Scientist: The target is the probable chemoreceptor glutamine deamidase CheD from Vibrio.

Target sequence: MRSSIHQGRTRITLGPGEYHACHQKPVFSTILGSCVATCLWDPVHHVMGMNHFLLANTTFQKREPLLFSDAGRYGIHAMELLINAMLKKGAERRHLQAKAFGGCNLLDSKGKEILPFTIGQLNSQFVVEFLKQEGIPLIAFSLGGAHARVVHFVSDDDFSVYVKRVGHQNQDTLAKQERAFLLQQSQQKSRPIQFW

Starting minibinder: MYFGGIEVDDDIWLKMNSTLNESTGILDVEITARKPEDDDDPEGVIGSATIKITAKVDSFEEAQEIVEEAADEAIEELQ

Backbone model:
């Protein structure tokens, strides 16, 4: 996670697996290939949070509901970390609203798929199903497709999210970064995650 | 411009609202394409185009496709 000043505002830039909650009117920024950004806010207490989400387990089979799979348990934990960080800043769960972006199918500069075709859809499906189960309204989304996205989540009256598409020929480096992160996460799976 | 070592050469920002009522299957989309005053700041605007769509969909995947098609249309209107 990086923090900088841009036009008098604190910009918080998130990489894969990172999350942050803030009540000091930030701009959250990230770039998304197959990952999904979940943008959460409490409009009453003016608390904002964002994550850069990617499921760690890509071996999911349609034989079980996604939220009850091993990948789903990892994803639930990642989402609860974001929500808990927001609650510690003064948010209330009953006020939370959501926007979600990302989940594309990344191609290299020659139009060839670099990651498993379904990973962006699995990430998107997980976030949507989680928000539905938690009763958090999803009031804006741009998920799937063939374009990587730069996203800014802004502290304005509408809690706006601005999206800029990345051209196909510029996505190769991003896809390699996502593949490296996914490989790192699969290696960490051999170390059991402890939950409270 | 560059973001995290990735070249981003498009100058159009999208402001997006899209809601799906899963009980009715009604999707409401509003997408505004914007040309900013500062390439790095999406809040200043020198031009914009907005696409609004209401559609009944049979799946979330269909909703995803409609949102992305609406984004394509908004960008085309502004260019």
């Amino acid at each position: 996670m990086r923090s900088s000043i841009h036009q008098g505002r604190t910009r918080i830039t998130l990489g894969p697996g990172e999350y942050h909650a803030c009540h000091q009117k930030p701009v959250f920024s990230t770039i998304l290939g197959s990952c999904v950004a979940t943008c959460l806010w409490d409009p009453v207490h003016h608390v904002m949070g964002m994550n850069h989400f990617l499921l760690a387990n890509t071996t999911f089979q349609k034989r079980e509901p996604l939220l009850f799979s091993d990948a789903g348990r990892y994803g639930i934990h990642a989402m609860e970390l974001l929500i808990n960080a927001m609650l510690k800043k003064g948010a209330e769960r009953r006020h939370l609203q959501a926007k979600a972006f990302g989940g594309c199918n990344l191609l290299d500069s020659k139009g060839k798929e670099i990651l498993p075709f379904t990973i962006g859809q699995l990430n998107s499906q997980f976030v949507v199903e989680f928000l539905k189960q938690e009763g958090i309204p999803l009031i804006a989304f741009s998920l799937g497709g063939a374009h990587a996205r730069v996203v800014h989540f802004v502290s304005d009256d509408d809690f706006s999210v601005y999206v800029k598409r990345v051209g196909h020929q510029n996505q190769d480096t991003l896809a390699k970064q996502e593949r490296a992160f996914l490989l790192q996460q699969s290696q960490q799976k051999s170390r059991p995650i402890q939950f409270w | 411009m560059y973001f995290g070592g990735i070249e981003v050469d498009d100058d159009i920002w999208l402001k997006m609202n899209s809601t799906l009522n899963e009980s009715t299957g009604i999707l409401d989309v509003e997408i505004t394409a914007r040309k900013p005053e500062d390439d790095d700041d999406p809040e200043g605007v020198i031009g914009s185009a907005t696409i609004k769509i209401t559609a009944k969909v049979d799946s979330f995947e269909e909703a995803q496709e409609i949102v992305e098609e609406a984004a394509d249309e908004a960008i085309e209107e502004l260019q």

Colleague: Every structure and outcome here is a computed prediction, not a measurement.

Scientist: The first mutant is W13→M + E68→Y. The binder's strand residue W13 lies against target V150, H152 and Y162 to K164, while its helix residue E68 pairs with target R149 and R165.

Colleague: Predicted binding is weaker. M13 keeps only target Y162 and K164. Y68 adds hydrogen bonds around target H147, but these probably cannot replace two salt bridges. The starting design remains the template.

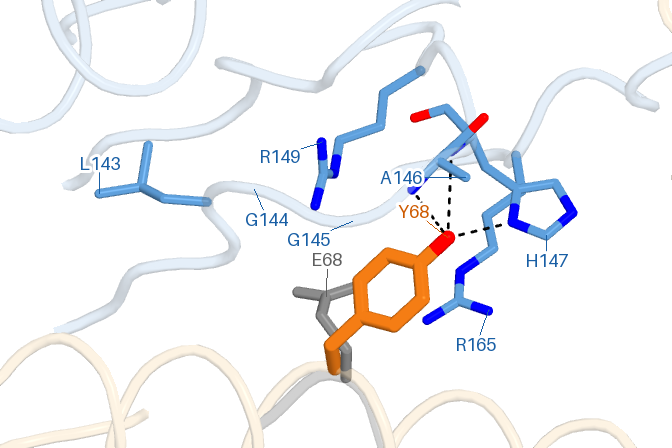
E68→Y near target H147, R149 and R165, with the old side chain gray, the new one orange and the target blue. Throughout, dashed lines are the polar contacts of just the one model drawn; some don't hold up in repeat predictions, and the text doesn't count them.

Scientist: What about E7→I + V67→L? Strand residue E7 grazes target V166 and N170; helix residue V67 rests on target F141 and S142.

Colleague: The modelled interaction gets weaker. I7 meets target N170 and L67 keeps valine's partners, but binder L27 leaves target F141. Perhaps leucine crowds that patch.

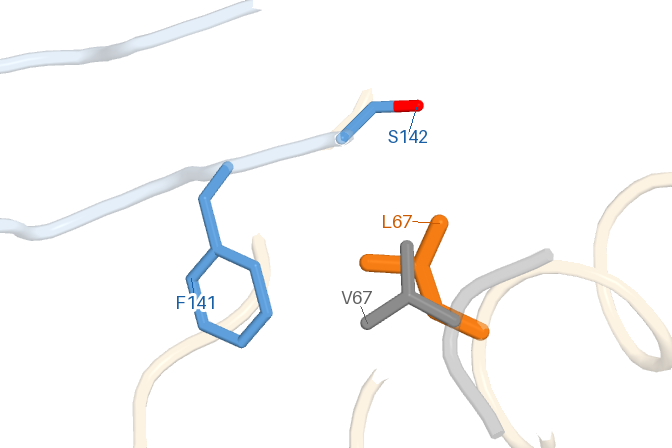
V67→L beside target F141 and S142.

Scientist: And E43→N + F60→Y + V67→M? Loop residue E43 forms a salt bridge with target R9, and helix residue F60 covers target V128, F141 and L143, near V67.

Colleague: That is computed to be strongly unfavorable. The bridge goes, Y60 loses target L143, and M67 loses target S142. Binder S18 and T19 also lose contacts, so the larger helix residues may displace their strand.

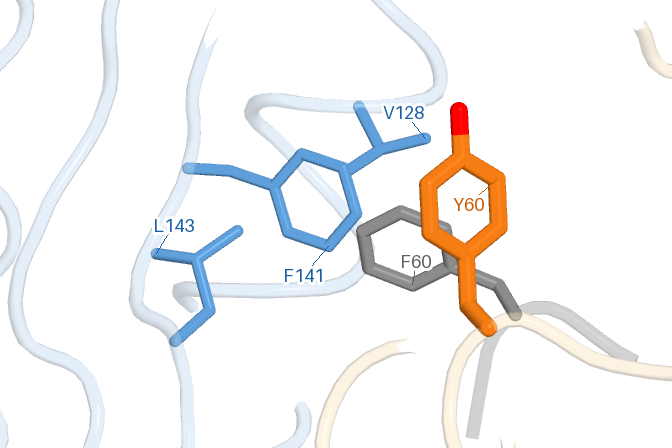
F60→Y with target V128, F141 and L143.

Scientist: Next is D11→N + E43→Q + A63→L. Loop residue D11 brushes target K164, E43 pairs with target R9, and helix residue A63 touches target F141.

Colleague: Predicted binding is much weaker. N11 stays peripheral, and Q43 trades its bridge for a hydrogen bond to target D156. L63 still meets target F141, but binder S18 loses its hydrogen bond there and L27 pulls away, suggesting crowding.

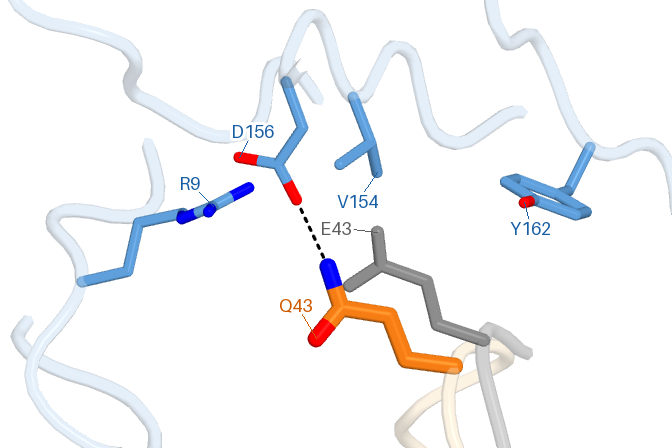
E43→Q near target R9 and D156.

Scientist: What does W13→E + E43→D do to the tryptophan's broad contact and the bridge to target R9?

Colleague: The modelled interaction is about as strong as before. E13 touches only target Y162, and D43 has no lasting partner. Both original residues appear dispensable, which points to the helix changes in their earlier mutants. The template stays.

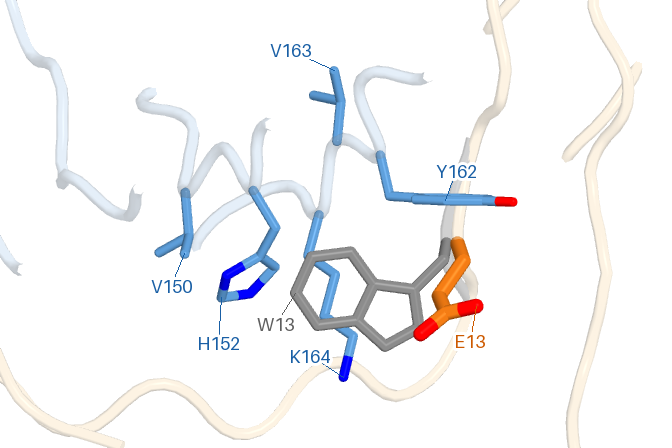
W13→E facing target V150, H152 and Y162 to K164.

Scientist: Consider E22→R + R34→F. Loop residue E22 pairs with target K132, and strand residue R34 leans on target Y162.

Colleague: Predicted binding barely moves. F34 retains the contact with target Y162, while R22 puts a like charge beside target K132. That salt bridge probably contributes little.

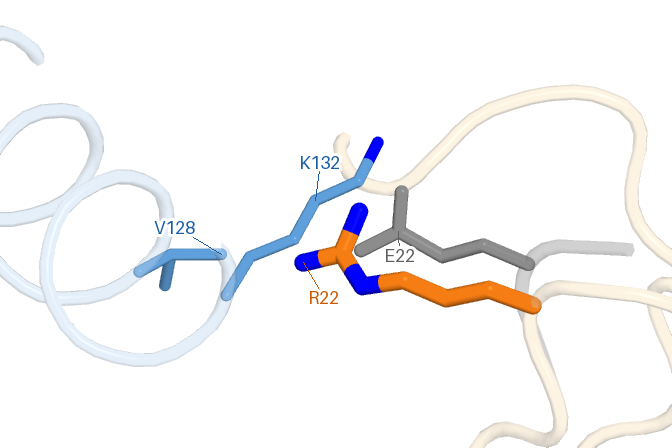
E22→R near target V128 and K132.

Scientist: How about D10→S + N17→R? In a loop, D10 hydrogen-bonds through its backbone to target K164; strand residue N17 skims target K99, I139 and A140.

Colleague: The modelled interaction gets stronger, and this becomes the template. S10 keeps the bond and also nestles against target K164, while R17 remains marginal. Removing a charge from an acidic loop may help it settle, though either change could be responsible.

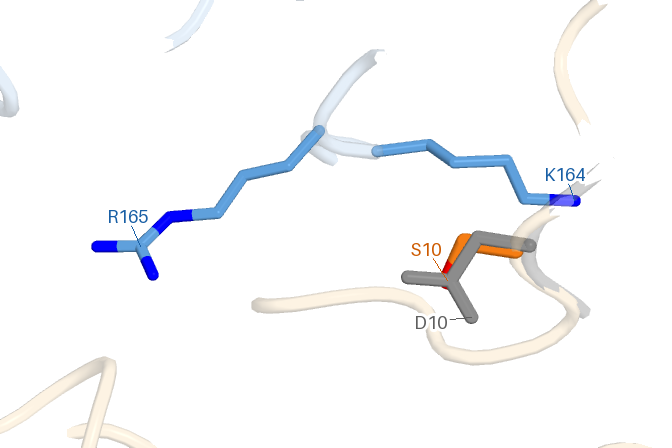
D10→S beside target K164 and R165.

Scientist: Then I6→T + Q64→L? Strand residue I6 contacts target I31, T173 and L174. Helix residue Q64 hydrogen-bonds to target Q121 and the L143 backbone.

Colleague: The computed effect is neutral. T6 retains only target I31, and L64 lies against target F141 and L143. Nonpolar contact may compensate for the lost hydrogen bonds.

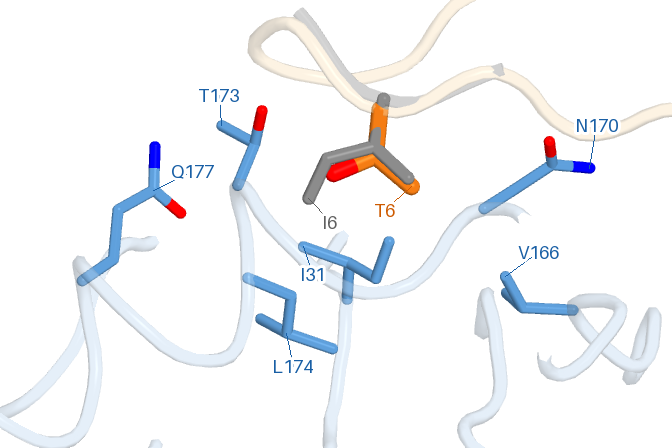
I6→T near target I31, T173 and L174.

Scientist: And I12→V + M16→I + Q64→M? Loop residue I12 grazes target V163 and K164, strand residue M16 sits on target F101 and S142, and Q64 has its two hydrogen bonds.

Colleague: Predicted binding is essentially unchanged. V12 and I16 make only glancing contact, and M64 meets target F141 and L143. Again, the glutamine's bonds seem optional.

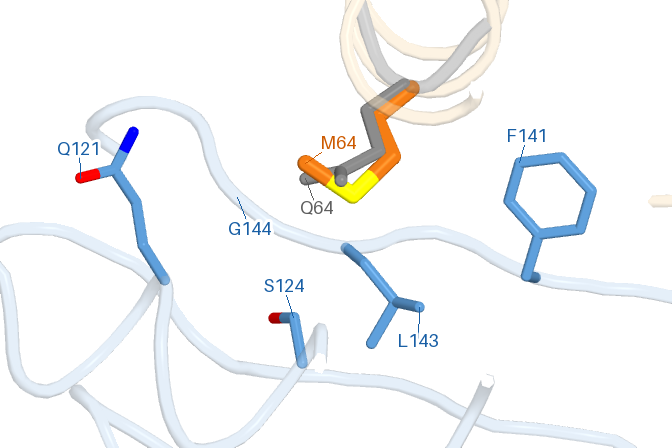
Q64→M near target Q121, F141 and L143.

Scientist: What of E7→D + W13→Y + L27→M, all in strands? E7's backbone now bonds to target N170, W13 spans target H152 and Y162 to K164, and L27 touches target F141.

Colleague: The modelled interaction holds steady. Y13 gives up target V163, while D7 and M27 keep their partners, as might be expected of conservative changes.

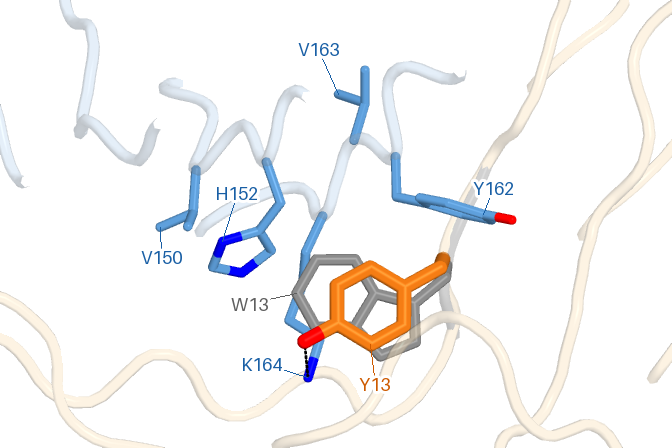
W13→Y against target H152, Y162 and K164.

Scientist: Next, F3→D + E7→D + E68→N. Strand residue F3 sits among target T13, S29, T30, I31 and V150. E7 bonds to target N170, and E68 pairs with both target arginines.

Colleague: This is computed to be unfavorable. D3 keeps only target V150, and N68 hydrogen-bonds to target S142 and L143 but forms no salt bridges. D7, tolerated earlier, keeps its bond, so the lost ring or the lost charge at 68 is the likelier cause.

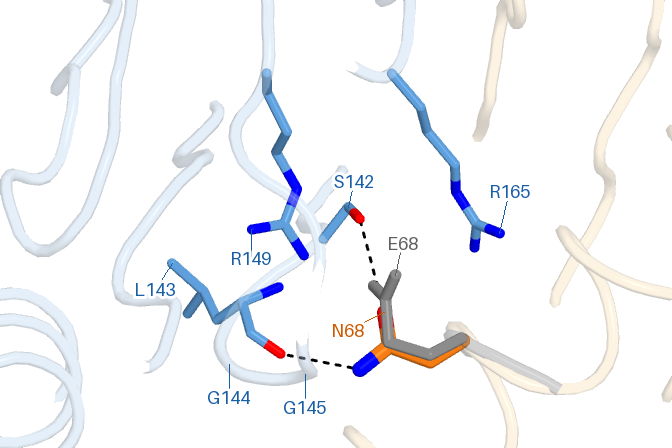
E68→N near target S142, L143, R149 and R165.

Scientist: What about S10→Y + I12→M + Q64→E? S10 holds target K164, I12 only brushes it, and Q64 bonds to target Q121 and L143.

Colleague: There is no real shift in predicted binding. Y10 reaches target H147 and R165 to G167, perhaps offsetting its lost hold on K164. M12 stays marginal, and E64 simply rests on target L143.

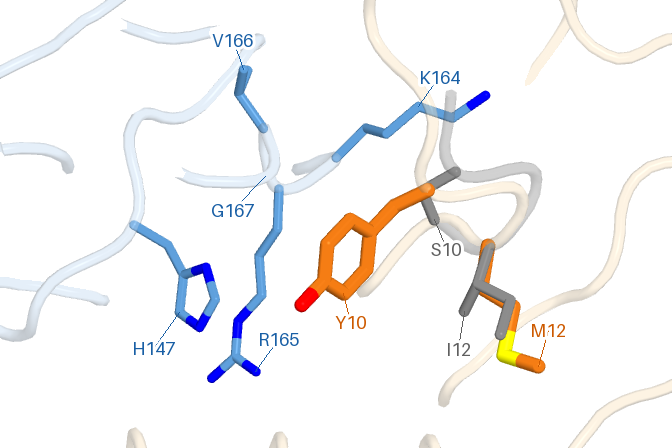
S10→Y + I12→M near target H147 and K164 to G167.

Scientist: And S18→A + T19→I + G44→S? Strand residue S18 hydrogen-bonds to the backbone of target I139 and F141. T19 skims target L138 and I139, while loop residue G44 has no steady partner.

Colleague: Predicted binding is stronger, making this the new template. A18 loses the bond to target F141 but pairs backbone to backbone with I139 and A140. I19 settles onto target I139, and S44 stays free. Strand pairing backed by nonpolar contact plausibly explains the gain, though no change is isolated.

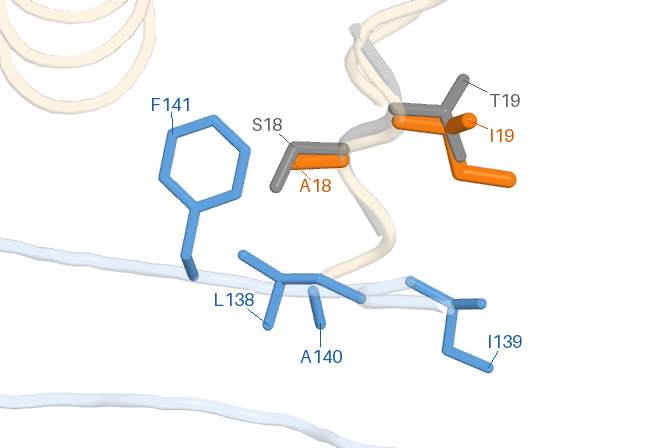
S18→A + T19→I along target L138 to F141.

Scientist: How does M1→T + V8→L fare? Both strand residues touch target K164, and V8 also meets target V166.

Colleague: The modelled interaction stays level. T1 lets go, while L8 keeps target K164 and swaps V166 for V150, apparently an even trade.

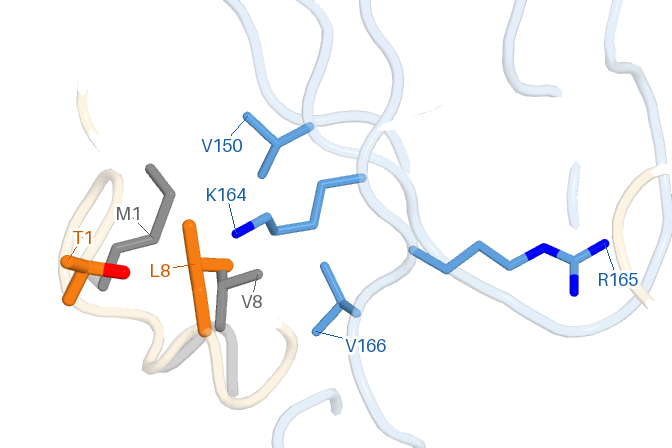
V8→L + M1→T near target V150, K164 and V166.

Scientist: Then I6→E + R17→I + E68→D? I6 contacts target I31, T173 and L174, R17 grazes target I139 and A140, and E68 bridges to target R149 and R165.

Colleague: Predicted binding comes out weaker. E6 leaves its largely nonpolar site for target N170, binder F3 loses contacts, and I17 remains peripheral. D68 keeps the charge but loses both bridges, probably because it is too short.

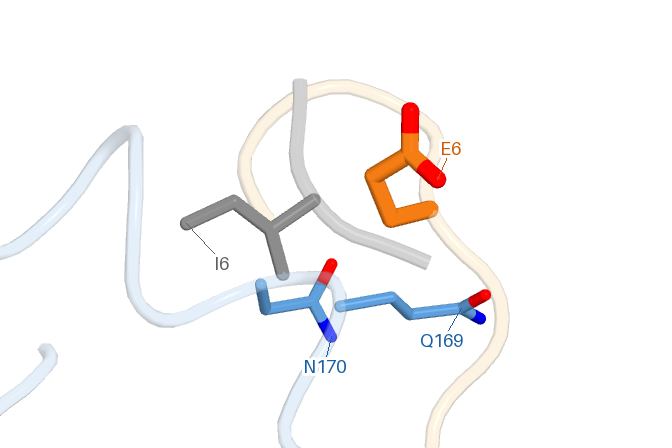
I6→E near target Q169 and N170, with the old binder overlaid on the new pose.

Scientist: What about D11→N + D72→E? D11 brushes target K164, and helix residue D72 pairs with target R165.

Colleague: It is computed to make little difference. N11 stays marginal and E72 keeps the bridge, so either acid seems to reach.

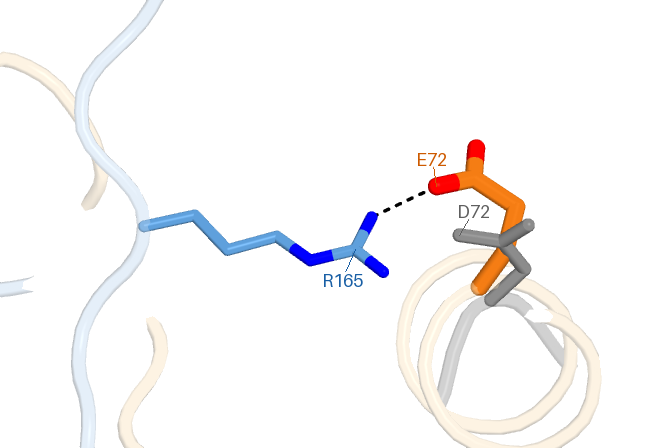
D72→E beside target R165.

Scientist: And S10→D + R34→Q + V67→Q? S10 holds target K164, R34 leans on target Y162, and V67 rests on target F141 and S142.

Colleague: The modelled interaction gets far weaker. D10 keeps only its backbone bond, and Q34 hardly reaches target Y162. Q67 retains its partners, but binder L27 loses target F141 and A18 loses its bond to target A140. A longer, polar side chain may disturb that patch.

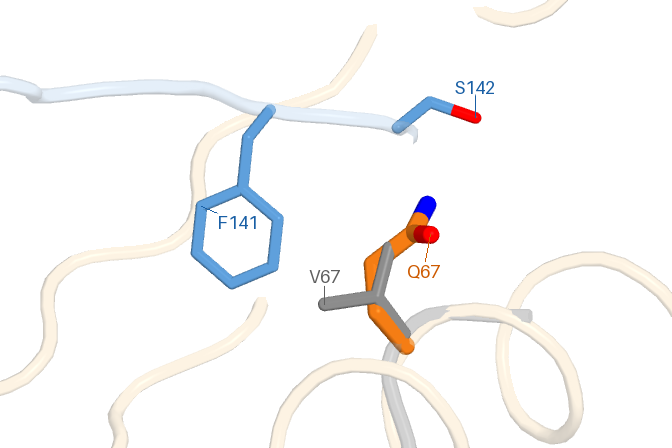
V67→Q against target F141 and S142.

Scientist: Which design is best overall?

Colleague: The one carrying D10→S + N17→R + S18→A + T19→I + G44→S, which has stronger predicted binding than the start and a confidently modelled interface.

Its sequence is: MYFGGIEVDSDIWLKMRAILNESTGILDVEITARKPEDDDDPESVIGSATIKITAKVDSFEEAQEIVEEAADEAIEELQ

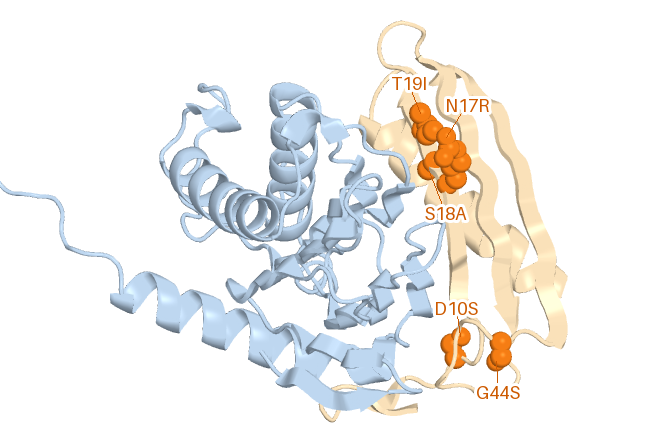
The final complex, with the target pale blue, the binder pale orange and the changed side chains as orange spheres.

Scientist: So what does this target want from a binder?

Colleague: The predictions favor a binder strand that pairs with the target's backbone, through L14 at V163 and A18 at I139 and A140, with nonpolar I19 alongside and an uncharged residue at 10. Around target F141, they favor binder F60 with compact A63 and V67; every mutant enlarging one of these has weaker predicted binding. They also favor a glutamate at binder 68 to reach target R149 and R165, with either acid at 72.

Binder F3 and I6 suit the patch around target I31 and are best not made acidic, although threonine passes at 6. Binder positions 13, 22, 43 and 64 are more tolerant than their contacts suggest. Since the changes come in groups, these preferences are inferences, but the main things to avoid appear to be crowding target F141 and losing the salt bridges from binder E68.